Substitutions in an antibody Fv directed at a tellurite resistance-like protein

The target was a tellurite resistance-like domain-containing protein from Alphaproteobacteria.

Target sequence: MTTDLPDGIKPYKRTATFSEDTVPAGLLAEHSTKDGVWGLIRIEEGKLRYVVTDPRRASTEVLLTPECEPGVVEPTILHRVEPVGAVRFHVQFLRVADATPFADKDEGGAHDQR

Starting Fv, with heavy (HC) and light (LC) chains each numbered sequentially: VH: QVQLQESGPGLVKPSETLSLTCTVSGFSYSNQASHWVRQAPGKGLEWLGVILPRGLRVYNTPFTSRLTISVDTSKNQFSLKLSSVTAADTAVYYCARGGWNSIEHWGQGTLVTVSS VL: EIVLTQSPDFQSVTPKEKVTITCRASQSIETDLHWYQQKPDQSPKLLIKHASTLLSGIPSRFSGSGSGTDFTLTINSLEAEDAATYYCQQAYNYPFTFGQGTKLEIK

A model of the two together, with the target as the first chain:
């Protein structure tokens, strides 16, 4: 089952585009976002395997492509990604606009400027 | 073969709510984003906002308090409501669709005039 | 917000000549820049996506280049039907934004 985003969710940070050669090692290993932090995994080119490993969810493995809906990263849920050949992708981070006084916390990969 | 058609009143009084509907016909991929864009007479294009699959809505900064974009999948429609309008909101309004980051299909546009 | 500045605002051009329109972004947008053509009283039409990818059905005289902050739309041999206003648009980060437009007229 895909998870719907909560009402009032807003984007606040986007990563730079990663390739199979530039994806941070932390995304390839099991990891999660902090409470309240959602992600959308968007494939620009190629294919990326998205694997949910958290025991609170059905174990799933989804092949993400540019033509499918983005992968939804739920707060605190353990997961990883795995390039399938050449790929270009990024992560859009989101939170509810009326979040805590620390609404600008960074919960995932950094947005790189060139 | 996607086709988009805007509909709604062409004249709106100041302080009232501008309401438009976009009807989508023809083939459309389920991962498409639905946009509203406007163009004041003689001016450039202004992106108003988008609704994405799974219900993500993003509005351009000046409109965050006045703009609502919604979808009715049963009617293949998405809509725009802009509250508290002034003469500055007079424009041609376009609905449009595309992949998550490109705007490939555009409606014909509908002029909305804000006048007392 | 990412500001896109086009140059020139207006250009009067002779058929068969090469035309170059530039778009400069206020920060790097990688290659997430699109070009649109709008003829009078018509809807915008997507010409080029992702800086350089020409859409199917668009004449090959149109091309795009650039990455980062500096982008160019080129019309290699202008035709009379190319008289229009051209817009760049970034889709790197929300909110999406358009350049102010470049109007081309035929002499």
């Amino acid at each position: 089952m895909t998870t719907d985003l909560p009402d009032g969710i807003k984007p606040y940070k986007r990563t730079a585009t990663f390739s199979e050669d530039t994806v941070p090692a932390g995304l390839l290993a099991e990891h999660s976002t902090k409470d309240g932090v959602w992600g959308l995994i968007r494939i620009e080119e190629g294919k990326l395997r998205y694997v949910v490993t958290d025991p609170r969810r059905a174990s799933t493995e989804v092949l993400l492509t540019p033509e499918c809906e983005p992968g939804v990263v739920e707060p605190t849920i353990l997961h990883r990604v795995e390039p399938v050949g050449a790929v270009r992708f990024h992560v859009q981070f989101l939170r509810v606009a009326d979040a805590t006084p620390f609404a600008d916390k960074d919960e995932g990969g950094a947005h790189d400027q060139r | 073969q996607v086709q988009l058609q805007e509909s709604g009143p062409g004249l709106v009084k100041p302080s009232e709510t501008l309401s438009l509907t976009c009807t989508v016909s023809g083939f459309s991929y389920s991962n498409q984003a639905s946009h509203w864009v406007r163009q004041a007479p003689g001016k450039g294009l202004e992106w108003l906002g988008v609704i994405l699959p799974r219900g993500l809505r993003v509005y351009n900064t000046p409109f965050t308090s006045r703009l609502t974009i919604s979808v009715d999948t049963s009617k293949n429609q998405f809509s725009l409501k802009l509250s508290s309008v002034t003469a500055a909101d007079t424009a041609v309004y376009y609905c449009a669709r595309g992949g998550w980051n490109s705007i490939e299909h555009w409606g014909q546009g509908t002029l909305v005039t804000v006048s007392s | 917000e990412i500001v896109l500045t086009q140059s020139p605002d207006f250009q009067s051009v002779t058929p068969k000549e090469k035309v170059t329109i530039t778009c400069r972004a206020s920060q790097s947008i990688e290659t997430d820049l699109h070009w649109y053509q709008q003829k009078p009283d018509q809807s915008p039409k997507l010409l080029i996506k992702h800086a350089s990818t020409l859409l199917s059905g668009i004449p090959s005289r149109f091309s795009g280049s650039g990455s980062g902050t500096d982008f160019t739309l080129t019309i290699n041999s202008l035709e009379a039907e190319d008289a229009a206003t051209y817009y760049c648009q970034q889709a790197y980060n929300y909110p999406f934004t358009f350049g102010q437009g470049t109007k081309l007229e035929i002499k």

All structures and binding effects described here were predicted by computation, not measured at the bench.

1. The first mutant carried LC D32→H in CDR-L1, where the aspartate formed a salt bridge with target R14 but also lay near the like charge of target E44. With this substitution, the binder was predicted to be impaired relative to the starting Fv, which remained the reference. The mutant could not be placed reliably on the target, so its contacts offered no explanation. Histidine may simply have fitted poorly between these charged neighbours.

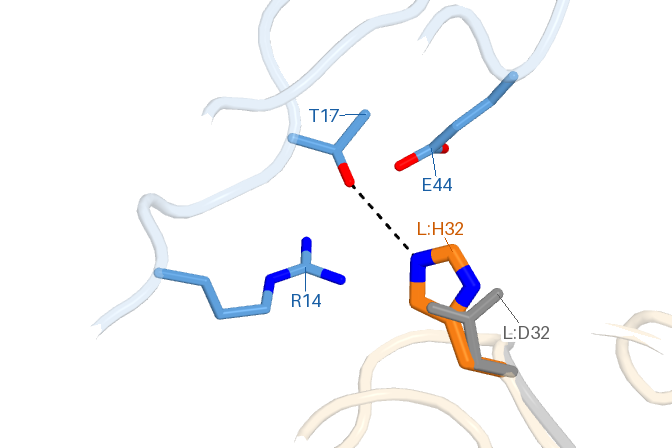
LC D32→H is shown with target R14, T17 and E44, with the old side chain in gray, the new one in orange and target residues in blue. Only one of the repeated predictions is pictured each time, with dashes for its possible hydrogen bonds; the description keeps to bonds found in a majority of the models.

2. LC Y92→E replaced a CDR-L3 tyrosine that lay against target R14 and hydrogen-bonded to it through the main chain. Incorporating glutamate was predicted to reduce affinity sharply, and the tyrosine was kept. No dependable model of the complex emerged. An acid beside an arginine can look attractive, but the broad ring probably supplied packing that a carboxylate could not replace.

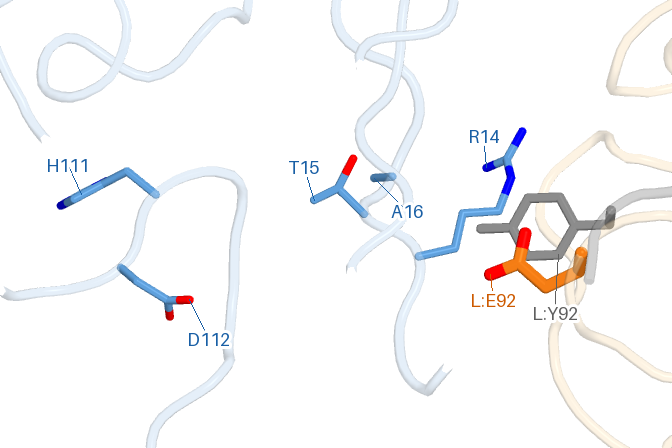
LC Y92→E is shown with nearby target residues, including R14, T15 and A16.

3. HC R57→P altered a CDR-H2 arginine that only grazed target I9. For this binder, proline greatly hindered predicted binding, and the reference stood. The binding mode became uncertain. So slight a contact hardly accounted for the loss; more likely, proline's restricted backbone and missing amide hydrogen distorted the segment presenting HC R54, L56 and V58 to the target.

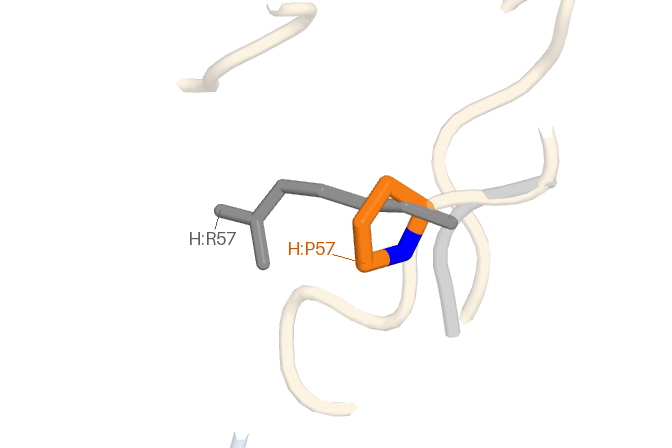
HC R57→P is laid onto the reference pose, with no target residue near enough to draw.

4. HC Y29→D exchanged a CDR-H1 tyrosine that made no persistent contact with the target. Carrying aspartate, the binder was improved in predicted binding and became the new reference. The new residue had no steady partner either, so direct contacts did not explain the gain. An effect on the shape of the loop was one possibility.

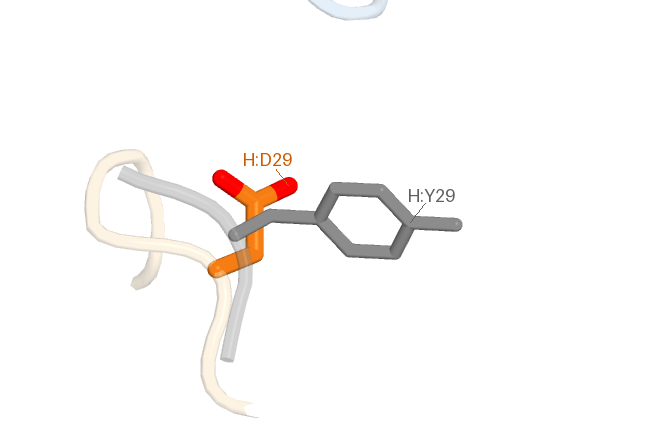
HC Y29→D is shown with no target residue within drawing distance.

5. HC N31→R changed a CDR-H1 asparagine that hydrogen-bonded to the backbone of target C68 and rested against target C68 and E69. Introducing arginine was expected to cut affinity severely, so asparagine stayed. The mutant had no well-defined position on the target. Although this target loop was acidic, the site probably needed a short polar group to meet the main chain and left little room for arginine.

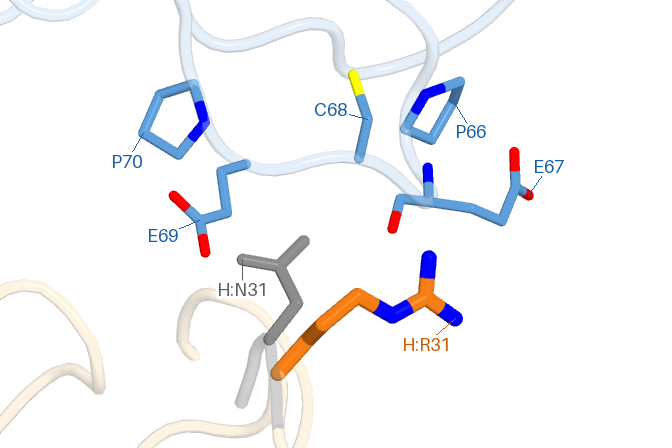
HC N31→R is laid onto the reference pose beside target P66 through P70.

6. HC G99→R added a side chain in CDR-H3, where glycine had made no lasting target contact. The substitution helped modelled binding and joined HC Y29→D in the reference. The arginine lay against target P66 and formed a salt bridge with target E67, while LC E30 lost its hydrogen bond to the side chain of target T17. Reaching the acidic loop with a complementary charge apparently outweighed that loss.

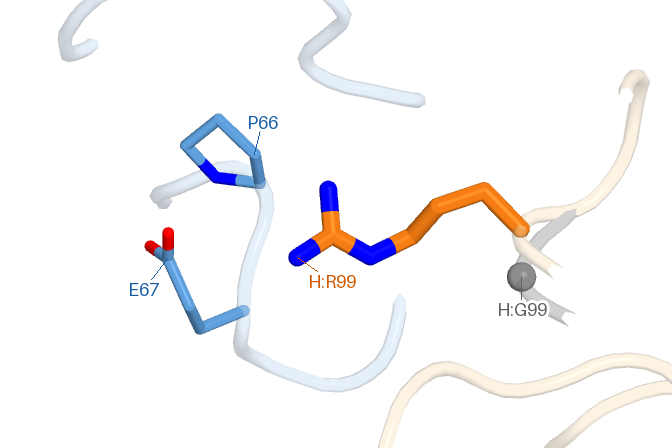
HC G99→R is shown with target P66 and E67.

7. HC W100→Y replaced the neighbouring CDR-H3 tryptophan, which packed against target R42, E44 and H90. With tyrosine, the binder was heavily impaired in computed binding, and the mutant was set aside. The new ring still met target R42 and H90, touched target I43 instead of E44, and even hydrogen-bonded to H90. That bond presumably could not compensate for giving up the larger surface and particular shape of the indole.

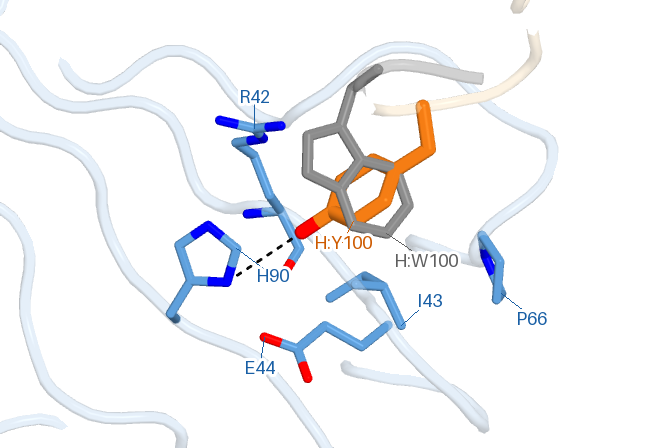
HC W100→Y is shown with target R42, I43, E44 and H90, with the reference laid onto the mutant's pose.

8. LC E30→L changed a CDR-L1 glutamate that paired with target R14, touched target A16 and hydrogen-bonded to the backbone of target T17. Incorporating leucine was predicted to lower affinity greatly, and the reference was retained. The modelled complex was too uncertain to interpret. A leucine side chain can form neither salt bridges nor hydrogen bonds, so lost polar contact was the likely cause, although this mutant did not distinguish between the two kinds.

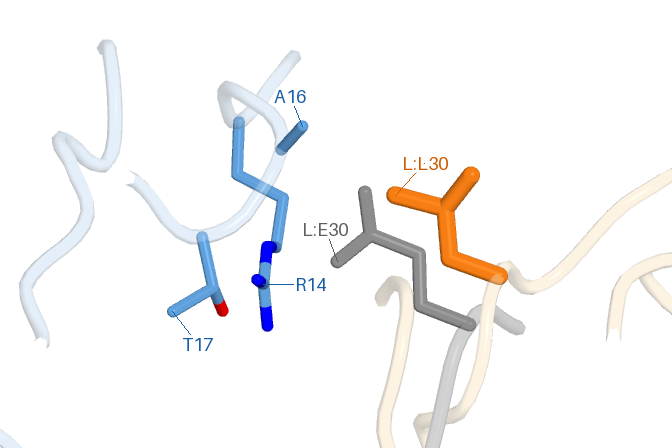
LC E30→L is shown with target R14, A16 and T17.

9. LC Y92→E was next made in the reference containing HC D29 and R99, where the tyrosine still leaned on target R14. For this binder too, glutamate strongly hindered predicted binding and was not adopted. Again there was no trustworthy placement on the target. The same result in two backgrounds supported the idea that packing mattered more here than an opposing charge.

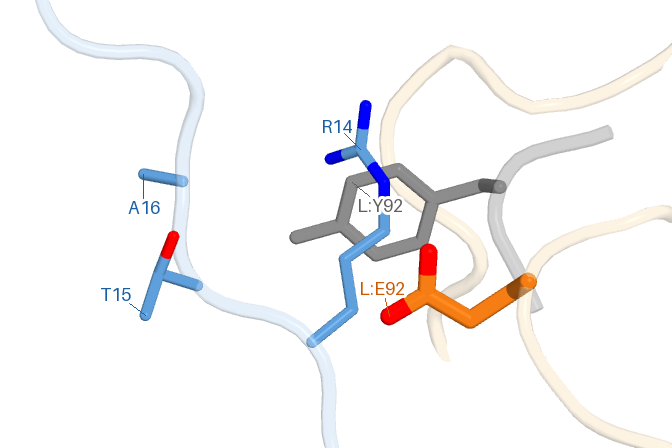
LC Y92→E is shown beside target R14, T15 and A16.

10. HC L52→E replaced a CDR-H2 leucine that only brushed target R42. Carrying glutamate, the binder was predicted to bind better and became the reference. The carboxylate formed a salt bridge with target R42. Elsewhere, LC E30 regained its hydrogen bond to target T17 and LC Y92 its main-chain bond to target R14, while LC Y94 lost its packing with target P11 and its hydrogen bond to target R42. Giving that arginine a charged partner probably drove the gain, though the light-chain rearrangements may have contributed.

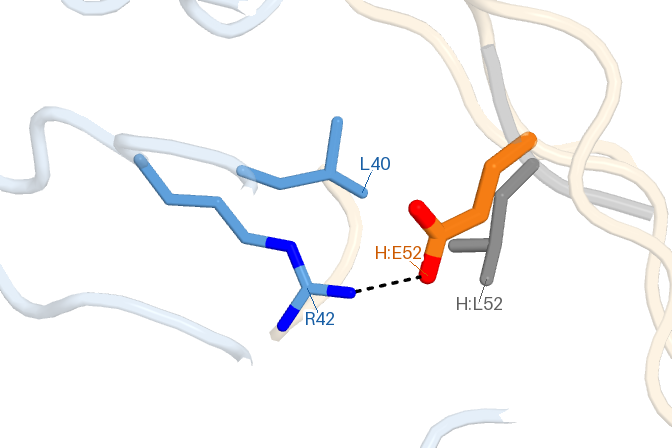
HC L52→E is shown with target L40 and R42.

11. LC D32→E lengthened the acidic side chain that formed a salt bridge with target R14. The extra methylene left predicted affinity about the same, and aspartate was kept. The glutamate no longer paired with target R14 and sat near the like charge of target E44. The bridge therefore seemed dispensable, at least in this reference, and its loss alone was an unlikely explanation for the earlier histidine result.

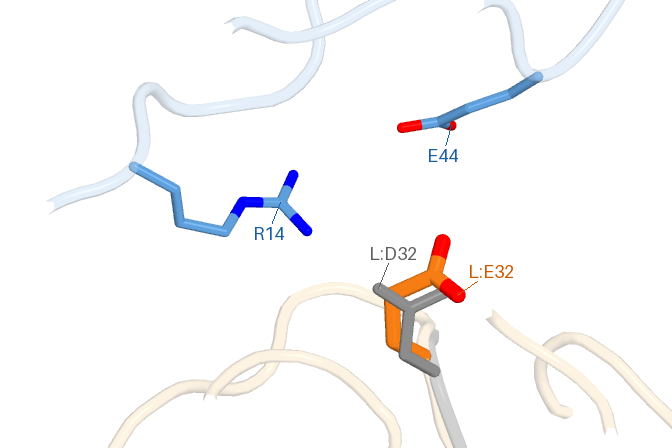
LC D32→E is shown with target R14 and E44.

12. LC E30→Q neutralized the glutamate that paired with target R14, contacted target A16 and hydrogen-bonded to target T17. For this binder, the substitution was essentially neutral in modelled binding, and the reference did not change. Glutamine gave up the salt bridge but hydrogen-bonded to both the backbone and side chain of target T17. Set beside the leucine mutant, this suggested that hydrogen bonding counted for more than charge at this position.

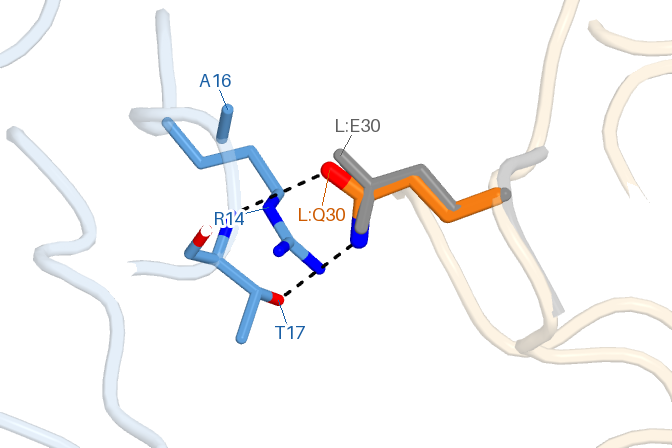
LC E30→Q is shown with target R14, A16 and T17.

13. LC D32→W put a large aromatic residue in place of the aspartate paired with target R14. Carrying tryptophan, the binder was roughly unchanged in predicted binding, and the substitution was not carried forward. The indole lay against target E44, and neither it nor LC E30 formed a salt bridge with target R14. New packing may have offset those losses, or the bridges may have contributed little. Bulk alone did not seem to explain the histidine result either.

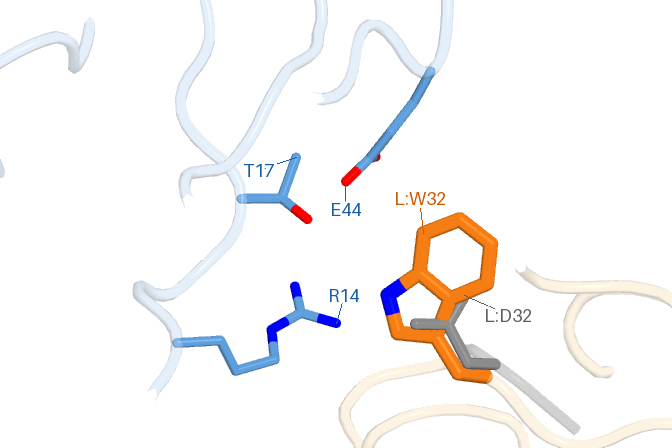
LC D32→W is shown with target R14, T17 and E44.

14. HC S30→I replaced a CDR-H1 serine that hydrogen-bonded to the backbone of target E67. Incorporating isoleucine did not appreciably alter computed affinity, so serine remained. The branched side chain lost the hydrogen bond and instead packed against target E69, plausibly exchanging one modest interaction for another of similar value.

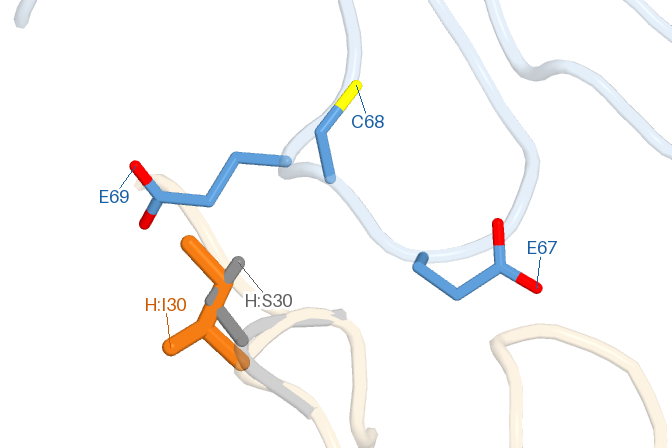
HC S30→I is shown with target E67, C68 and E69.

15. HC S30→F placed an aromatic ring at the same site, removing the hydroxyl that bonded to the backbone of target E67. For this binder, phenylalanine was predicted to be about neutral, and the reference was kept. Its main chain hydrogen-bonded to that of target E67, while the ring found no steady partner. Together with the isoleucine mutant, this implied that the position made few demands on its side chain.

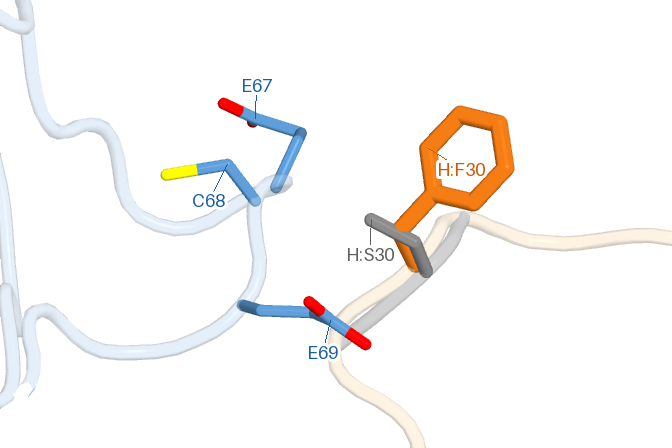
HC S30→F is shown with target E67, C68 and E69.

The best design overall was mutant 10, which combined HC Y29→D, G99→R and L52→E with the starting light chain. It was predicted to bind far better than the starting Fv, and its interface was modelled with confidence. In that model HC D29 did touch target E67, a contact not seen when the substitution was introduced.

Final Fv: VH: QVQLQESGPGLVKPSETLSLTCTVSGFSDSNQASHWVRQAPGKGLEWLGVIEPRGLRVYNTPFTSRLTISVDTSKNQFSLKLSSVTAADTAVYYCARGRWNSIEHWGQGTLVTVSS VL: EIVLTQSPDFQSVTPKEKVTITCRASQSIETDLHWYQQKPDQSPKLLIKHASTLLSGIPSRFSGSGSGTDFTLTINSLEAEDAATYYCQQAYNYPFTFGQGTKLEIK

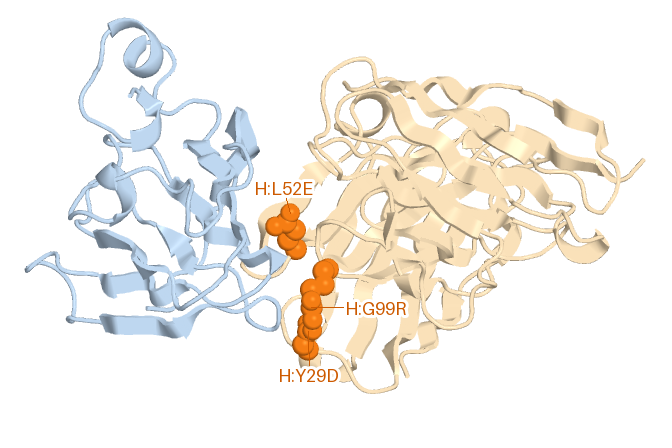
The whole final complex is shown with the target in pale blue, the binder in pale orange and the side chains that differ from the start as orange spheres.

Taken together, the predictions favored a binder that met the target's charges from well-placed positions: an arginine at HC 99 for target E67, and a glutamate at HC 52 for target R42. They also favored tryptophan at HC 100 against target R42 and H90, tyrosine at LC 92 against target R14, and a short asparagine at HC 31 along the backbone of target P66 to C68. LC 30 did best with a side chain able to hydrogen-bond to target T17, whether glutamate or glutamine, and aspartate was preferred to tyrosine at HC 29.

The rest of the modelled interface relied largely on CDR-H2. HC R54 paired with target E69 and packed among target L5, L40 and V72, while the hydrophobic HC L56 and V58 covered target I9, L94 and P11, although none of these binder positions was varied. HC 30 was permissive, and LC 32 accepted glutamate or tryptophan, though histidine fared worse in the starting background.

The predictions argued against proline at HC 57, leucine at LC 30 and a smaller ring at HC 100. They also disfavored arginine at HC 31 and glutamate at LC 92, despite the opposite charges nearby. Complementary charge improved predicted binding where the old residue had made little or no contact, and reduced it where it displaced established packing or hydrogen bonds.